# Shaping a nanobody against ribosomal protein uL24

An exposed leucine marked this site, lying on a target β-strand beneath several side chains of the starting nanobody. The target was large ribosomal subunit protein uL24 from Lachnospira eligens. All structures and binding effects here were calculated, and only experiments could confirm them.

Target sequence: MSAVRIKKGDTVKVIAGKDKGKEGKVLSVNAKNHTALVEGVNMVTKHAKPSAANQQGGILHQEAPIDISNIAYSLKGKETKIGYDFKDGKKVRVAKATGEVID

Starting nanobody: QVQLQESGGGLVQPGGSLRLSCAASGSDFYLNIMGWYRQAPGKQRELVAAIDRYGGTDYADSVKGRFTISRDNAKNTVYLQMNSLKPEDTAVYYCTADGLLEGKNYWGQGTQVTVSS

Modelled complex:
């Protein structure tokens, strides 16, 4: 699997696809599938699994997975790539555009 | 992984109330659509209520106005408040978590609710 630099809790911006330009907080990361759930992004209507007792479609909402290649870390509304640096002997993530530590 | 443990079932008279609880363990409880199903003897399992992460709800017509689903994400717990209980509500009640769009569902072991004089 490709390395994933985005983490749960990051604010990201959608950079491709139908939700391009939206921002949201990362809810979860699936590194195996190279996808993430992003709050308010790629919203779908979800229904309970069909059964004889439940033929009705749902009015429930859920984020669907979005490919991590379609999102970028957002710092104050500006997309940036994530790099690494060492602070006090520990590896930390930094915004490449500014050098700012984002951990 | 989500593990679900129901509680609060029991014997109650018609017109009475019960509150079912479902304690969830797992790192992503708050992401799941949570719900309650029930199964009476000789009948198919049926949806009773469901709740999404935004507080949106869906109810079976047979329980609408009598049952209320709610969730407390801080306690990783989903509740079913059952009021004005009827004998036809007698069933094993199962807590469920609907795992993302890949269709993985998690089920508790069930708790018996019996509504009888």
């Amino acid at each position: 699997m490709s390395a994933v630099r985005i983490k749960k809790g990051d604010t990201v911006k959608v950079i491709a696809g139908k939700d391009k330009g939206k921002e949201g907080k990362v809810l979860s990361v699936n590194a195996k599938n190279h996808t993430a759930l992003v709050e308010g992004v790629n919203m779908v209507t979800k229904h309970a699994k069909p059964s004889a007792a439940n033929q009705q479609g749902g009015i429930l909402h859920q984020e669907a997975p979005i490919d991590i290649s379609n999102i970028a870390y957002s710092l104050k509304g500006k997309e940036t790539k994530i790099g690494y640096d060492f602070k006090d002997g520990k590896k930390v993530r930094v915004a490449k555009a500014t050098g700012e530590v984002i951990d | 992984q989500v593990q679900l443990q129901e509680s609060g079932g029991g014997l109650v008279q018609p017109g009475g109330s019960l509150r079912l609880s479902c304690a969830a363990s797992g790192s992503d409880f708050y992401l799941n659509i949570m719900g309650w199903y029930r199964q009476a003897p000789g009948k198919q399992r049926e949806l009773v209520a469901a709740i999404d992460r935004y507080g949106g709800t869906d109810y079976a017509d047979s329980v609408k106005g009598r049952f209320t689903i709610s969730r407390d994400n801080a306690k990783n717990t989903v509740y079913l408040q059952m009021n004005s209980l009827k004998p036809e509500d007698t069933a094993v009640y199962y807590c469920t978590a609907d795992g993302l769009l890949e269709g993985k569902n998690y089920w508790g072991q069930g708790t018996q609710v019996t509504v009888s004089s």

Numbering runs sequentially along each chain, not by an antibody scheme. That leucine, the target's Leu60, met binder residues Ile33, Asp52 and Asp58. Each variant was built on and compared with the parent, the best design up to that point.

## Variant 1

With Tyr30→Val + Ile33→Ala + Leu100→Tyr + Glu102→Tyr, predicted binding weakened. In the parent's CDR1, Tyr30 hydrogen-bonded to target Lys8, and Ile33 rested against target Lys46, Leu60 and Gln62. In CDR3, Leu100 met target Leu37, while Glu102 had no stable partner. The variant could not be placed reliably. Shortening Ile33 may have left a gap, but no mutation could be singled out.

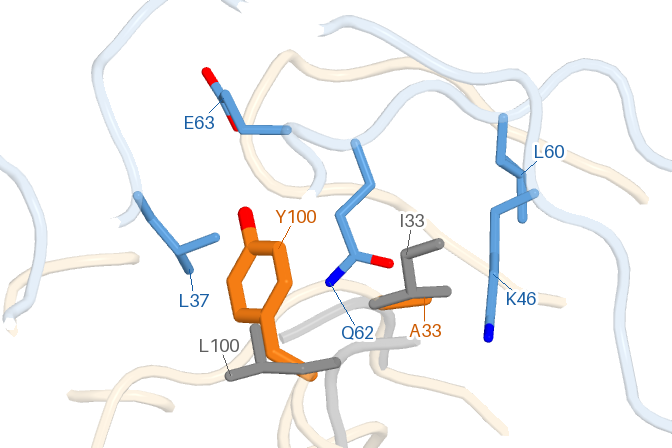
Leu100→Tyr and Ile33→Ala overlaid on the parent's pose near target Leu37, Lys46, Leu60 and Gln62, with old side chains gray, new ones orange and target residues blue. The close-ups each come from a single predicted structure, whose polar contacts are dashed; the description keeps to bonds found in a majority of the models.

## Variant 2

Leu100→Phe preserved predicted binding. This CDR3 side chain left target Leu37 and settled against target Gln62, Ala64 and Pro65, apparently trading one patch of packing for another of similar value. The parent was kept.

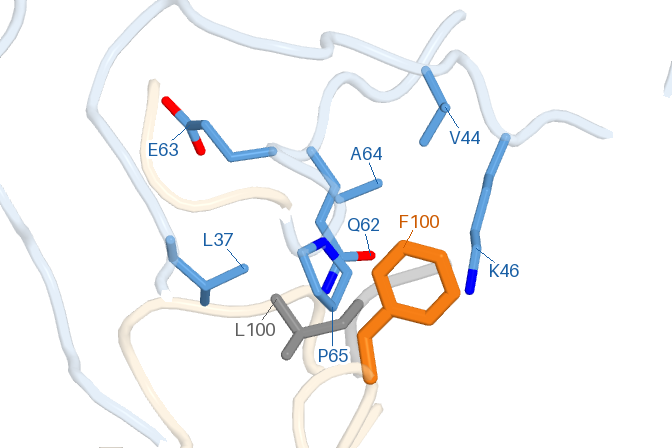
Leu100→Phe among target Leu37, Gln62, Ala64 and Pro65.

## Variant 3

Asp98→Tyr was computed to reduce affinity. The CDR3 aspartate had formed a salt bridge with target Lys46, and the variant found no dependable binding orientation. Tyrosine removed the charge and added a bulky ring, either of which might have been responsible.

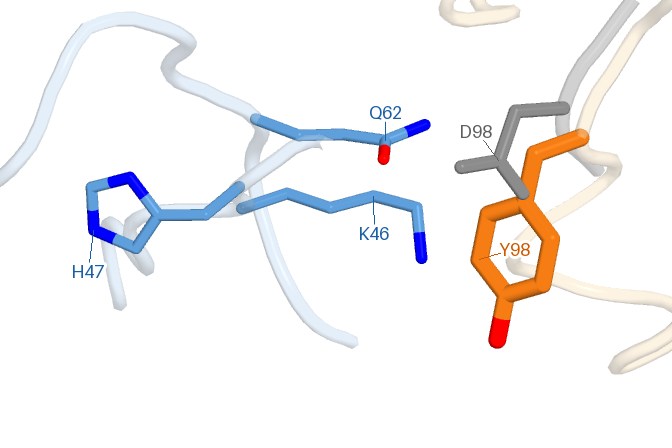
Asp98→Tyr beside target Lys46, His47 and Gln62.

## Variant 4

In a word, the prediction for Ser27→Glu was neutral. Neither side chain at this CDR1 position held a lasting contact with the target, so the added charge seemed to have no partner. Serine stayed.

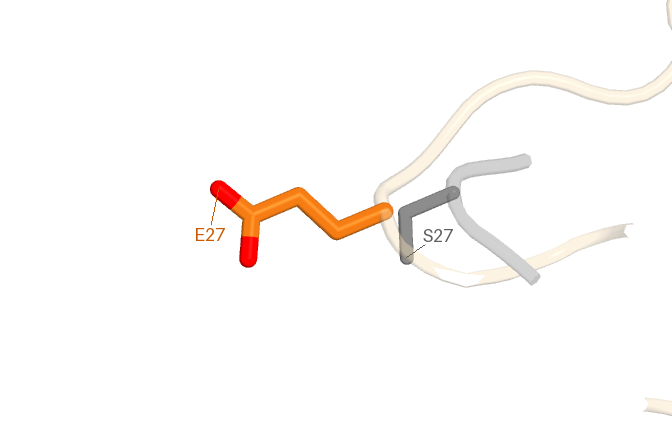
Ser27→Glu, with no target residue near enough to show.

## Variant 5

Tyr30→Lys + Ile33→Gly + Asp98→Glu + Gly103→Ala appeared in the model to impair binding severely. The parent's Tyr30, Ile33 and Asp98 had all engaged the target, unlike Gly103 in CDR3, and no trustworthy pose emerged. Glycine erased the side chain that lay on target Leu60, and lysine may have repelled target Lys8, though these effects could not be separated.

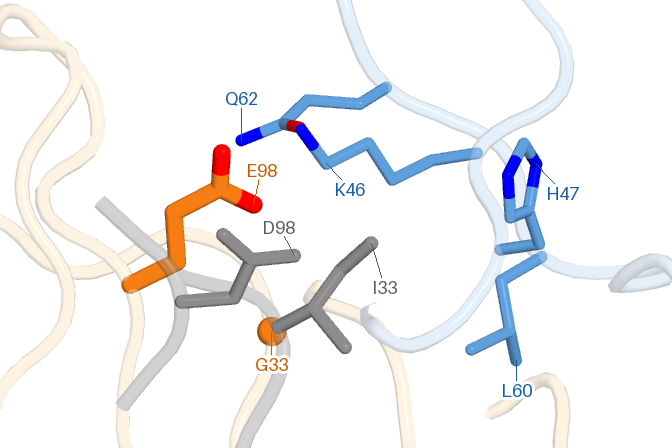
Ile33→Gly and Asp98→Glu superimposed on the parent's pose near target Lys46, Leu60 and Gln62.

## Variant 6

The set Ile51→Phe + Arg53→Met + Tyr54→Phe + Asp58→Met fell far below the parent in predicted binding. In CDR2, Arg53 had formed salt bridges with target Glu39 and Glu63, and Tyr54 had leaned on target Met43 while hydrogen-bonding to Glu63. Asp58 had lain against target Leu60, which Ile51 only grazed. The variant's placement was uncertain, plausibly because it lacked both the charge and the hydroxyl that served this acidic patch.

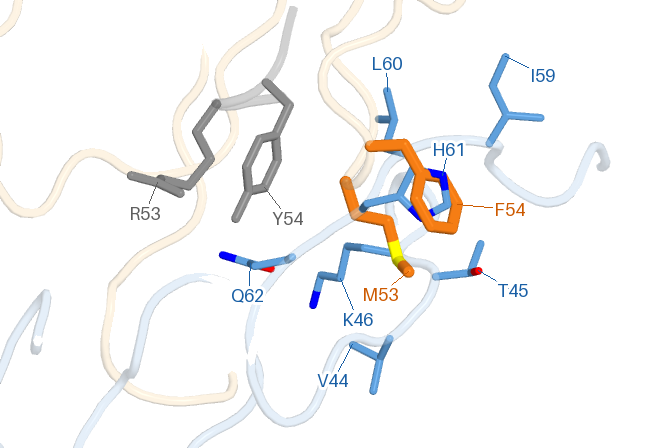
Arg53→Met and Tyr54→Phe laid onto the parent's pose, with target Lys46, Leu60, His61 and Gln62 drawn.

## Variant 7

With Leu100→Pro, predicted binding improved. Proline kept the contact with target Leu37 and added one with target Gln62, while the backbone of binder Asp98 gained a hydrogen bond to Gln62. Because its ring restricts the main chain, proline may have held CDR3 in a favorable shape. This variant became the parent.

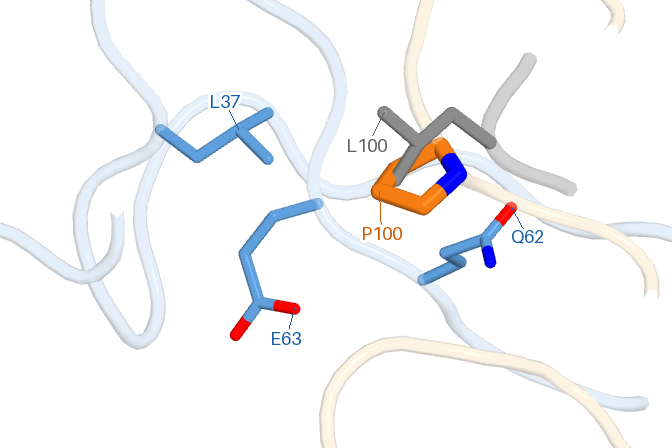
Leu100→Pro against target Leu37 and Gln62.

## Variant 8

Ile51→Gln left predicted binding much as it was. Both side chains only brushed target Leu60, suggesting that polarity at this CDR2 position mattered little to the interface. Isoleucine remained.

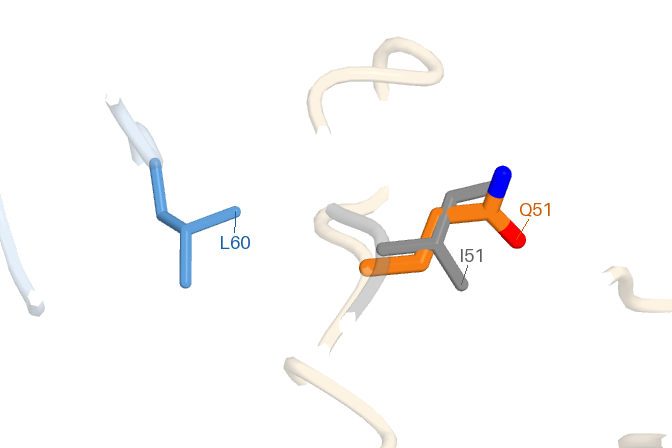
Ile51→Gln near target Leu60.

## Variant 9

Leu31→Tyr was affinity-neutral in the calculation. In CDR1, leucine had touched target Leu27 and made a backbone hydrogen bond to target Gln62. Tyrosine spread across target Leu27, Ser28 and Leu37 but lacked that bond. Binder Tyr30 also exchanged its hydrogen bond to Lys8 for contact with Leu27. Gains and losses seemed to cancel, and the parent stood.

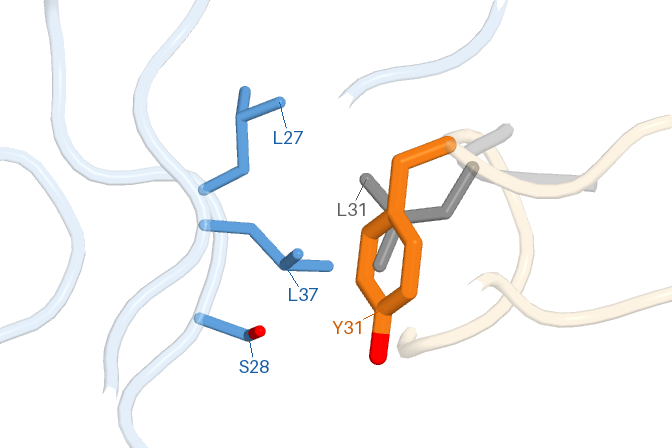
Leu31→Tyr over target Leu27, Ser28 and Leu37.

## Variant 10

The predicted verdict on Leu31→Asn was simply worse. Asparagine retained the Leu27 contact and the backbone bond to Gln62, but binder Tyr30 lost its hydrogen bonds to target Lys8 and the Leu27 backbone. A small polar amide probably covered this hydrophobic surface less well than leucine or tyrosine.

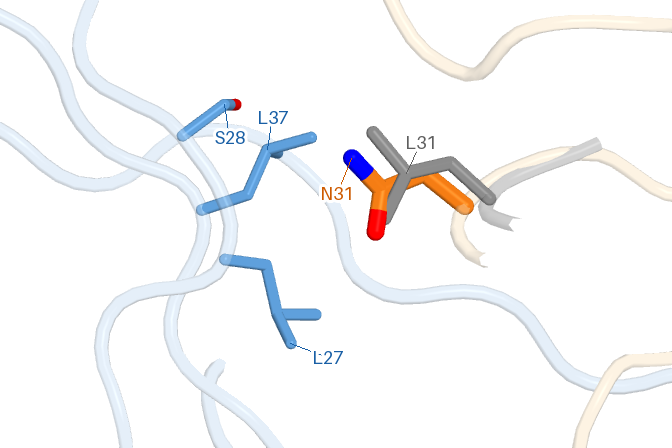
Leu31→Asn beside target Leu27, Ser28 and Leu37.

## Variant 11

When Lys104→Glu was modelled, it appeared to enhance binding. Neither residue at this CDR3 position touched the target consistently, so contacts did not explain the gain. Long-range attraction to the lysine-rich target was one possibility. The mutation was carried forward.

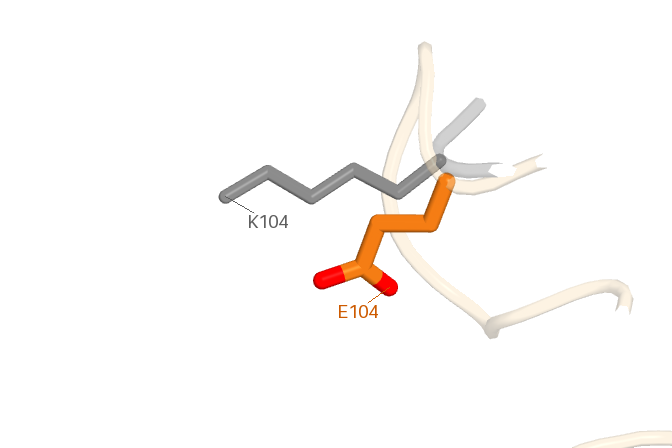
Lys104→Glu, with no target residue within drawing distance.

## Variant 12

Leu101→Phe roughly matched the parent's predicted binding. The CDR3 leucine had met only target Pro65, whereas the ring also reached target Ser28, Asn30 and Leu37. Binder Arg53 meanwhile lost contact with target Leu27, perhaps offsetting the broader coverage. The parent was unchanged.

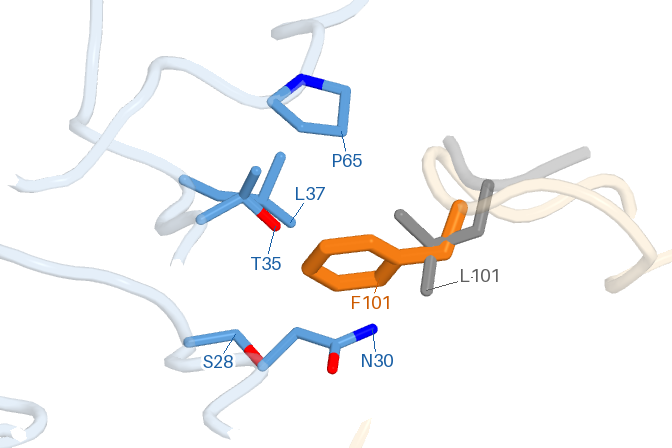
Leu101→Phe among target Ser28, Asn30, Leu37 and Pro65.

## Variant 13

With Asp58→Ala, predicted binding held steady. Alanine in CDR2 still lay against target Leu60 and also touched target Gly58, so the carboxylate seemed dispensable. Without a gain, aspartate was retained.

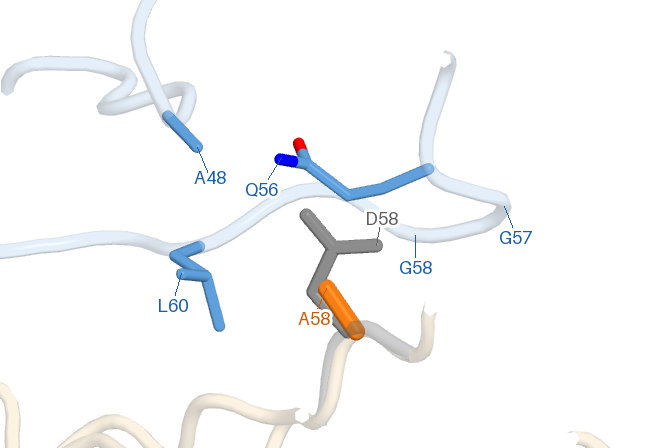
Asp58→Ala next to target Gly58 and Leu60.

## Variant 14

Tyr30→Ser + Leu31→Tyr + Thr57→Val + Leu101→Phe enhanced predicted binding. Tyr31 extended from target Leu27 onto Ser28 and Leu37, this time keeping its backbone bond to Gln62. Phe101 extended from target Pro65 onto Ser28, Asn30 and Leu37. Ser30 gave up the hydrogen bonds to target Lys8 and the Leu27 backbone, and Val57 in CDR2 remained peripheral, like threonine. The salt bridges from binder Arg53 to Glu63 and from binder Asp98 to Lys46 disappeared.

Each ring had been neutral alone. They may have cooperated over target Leu37, or benefited from the other two mutations. All four passed into the new parent.

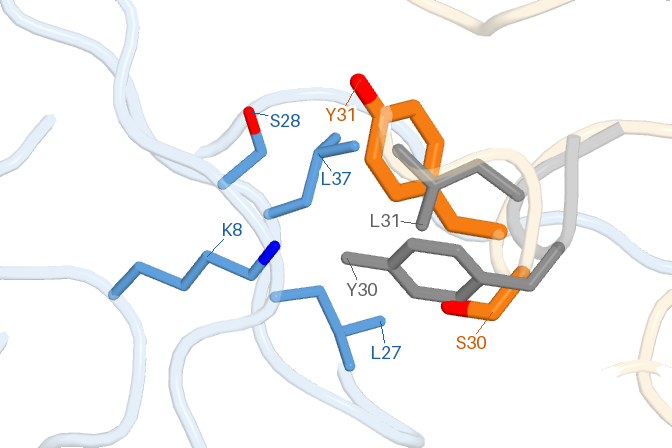
Leu31→Tyr and Tyr30→Ser near target Lys8, Leu27, Ser28 and Leu37.

## Variant 15

On this new parent, Asp58→Ala was computed to be affinity-neutral. Alanine again added target Gly58 to the Leu60 contact. Binder Leu47 also met target Gln56, and binder Tyr59 formed a main-chain hydrogen bond with target Gly57. These extra contacts brought no clear benefit, and the mutation was not adopted.

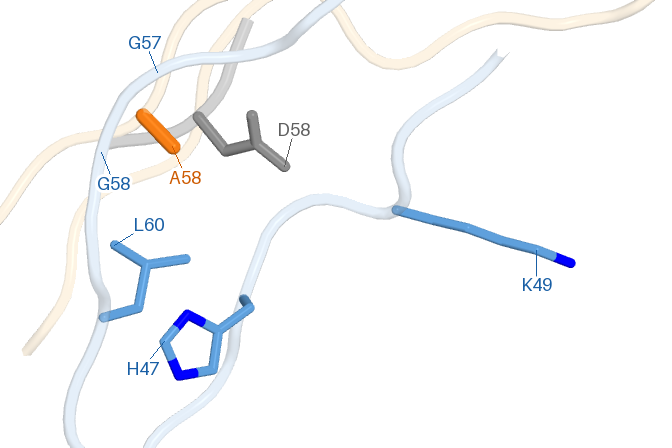
Asp58→Ala near target Gly57, Gly58 and Leu60.

## Variant 16

Summed up briefly, Arg53→Met + Tyr54→Ile + Gly56→Ser + Phe101→Met was predicted to be far worse. In the parent, Arg53 touched target Leu27 and paired with Glu39, Tyr54 engaged target Met43 and Glu63, and Gly56 skimmed target Ile59 and Leu60. Phe101 covered the Leu37 patch. No convincing complex formed in the model. As in variant 6, losing Arg53 and Tyr54 together was a likely cause, though an unproven one.

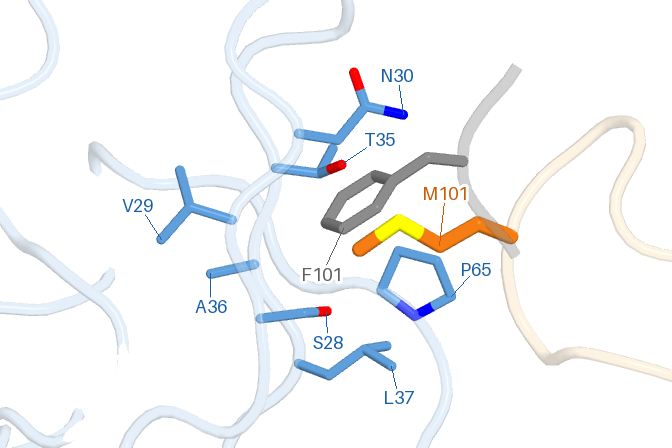
Phe101→Met among target Ser28, Asn30, Leu37 and Pro65.

## Variant 17

The reversion Pro100→Leu appeared to impair modelled binding sharply. Leucine kept target Leu37 but exchanged Gln62 for Pro65. Binder Asp28 lost its salt bridge to target Lys8, and Tyr31 lost its Ser28 contact and its backbone bond to Gln62.

New bonds formed from binder Tyr31 to the Leu27 backbone, from the binder's Ile33 backbone to Gln62, and from binder Arg53 to Glu63, but did not compensate. So wide a rearrangement suggested that proline helped seat the whole nanobody, and it stayed.

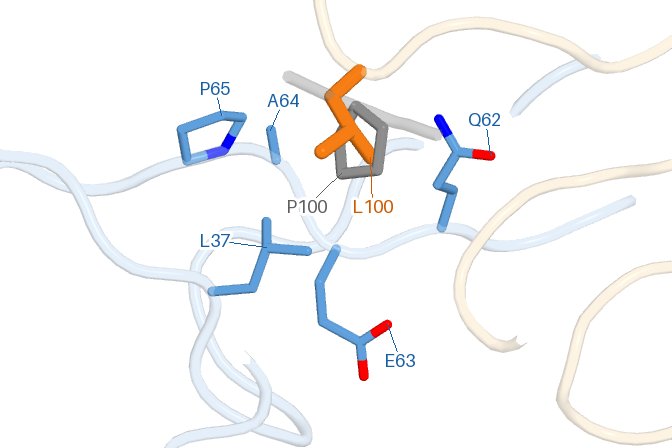
Pro100→Leu beside target Leu37, Gln62 and Pro65.

## Variant 18

Ile51→Gln, made on the current parent, equalled it approximately in predicted binding. As before, either side chain at this CDR2 position made only glancing contact with target Leu60, and the parent was kept.

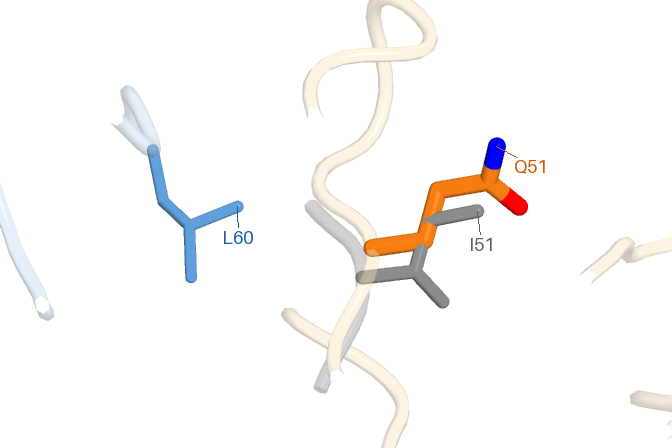
Ile51→Gln with target Leu60 drawn.

## The resulting design

Variant 14 was the best overall, carrying Tyr30→Ser + Leu31→Tyr + Thr57→Val + Leu100→Pro + Leu101→Phe + Lys104→Glu. Its predicted binding was far better than the starting design's, although the modelled interface was only moderately certain.

Final sequence: QVQLQESGGGLVQPGGSLRLSCAASGSDFSYNIMGWYRQAPGKQRELVAAIDRYGGVDYADSVKGRFTISRDNAKNTVYLQMNSLKPEDTAVYYCTADGPFEGENYWGQGTQVTVSS

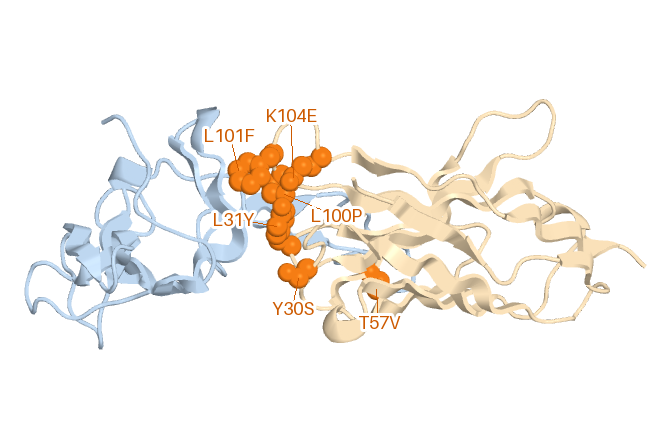
The whole final complex, with the target pale blue, the binder pale orange and side chains that differ from the start as orange spheres.

## What the target asked of a binder

The predictions favored covering the hydrophobic patch at target Leu27, Leu37 and Pro65. Proline at binder position 100 had the clearest support, while Tyr31 and Phe101 helped only as part of a combination. Target Gln62 took backbone hydrogen bonds from binder residues 31 and 98. Glutamate was preferred to lysine at binder position 104, despite making no steady contact.

The favored design also kept hydrophobic Ile33 over target Leu60, with Asp52 alongside bonding to the His61 backbone. Positively charged Arg53 faced target Glu39, the ring and hydroxyl of Tyr54 served target Met43 and Glu63, and acidic Asp28 paired with target Lys8. Binder positions 27, 51 and 58 tolerated the single mutations tried.

The predictions argued against asparagine at binder position 31, tyrosine at 98 and a return to leucine at 100. They also discouraged shrinking Ile33 or replacing Arg53 and Tyr54 with nonpolar residues, though those changes were only ever made alongside others.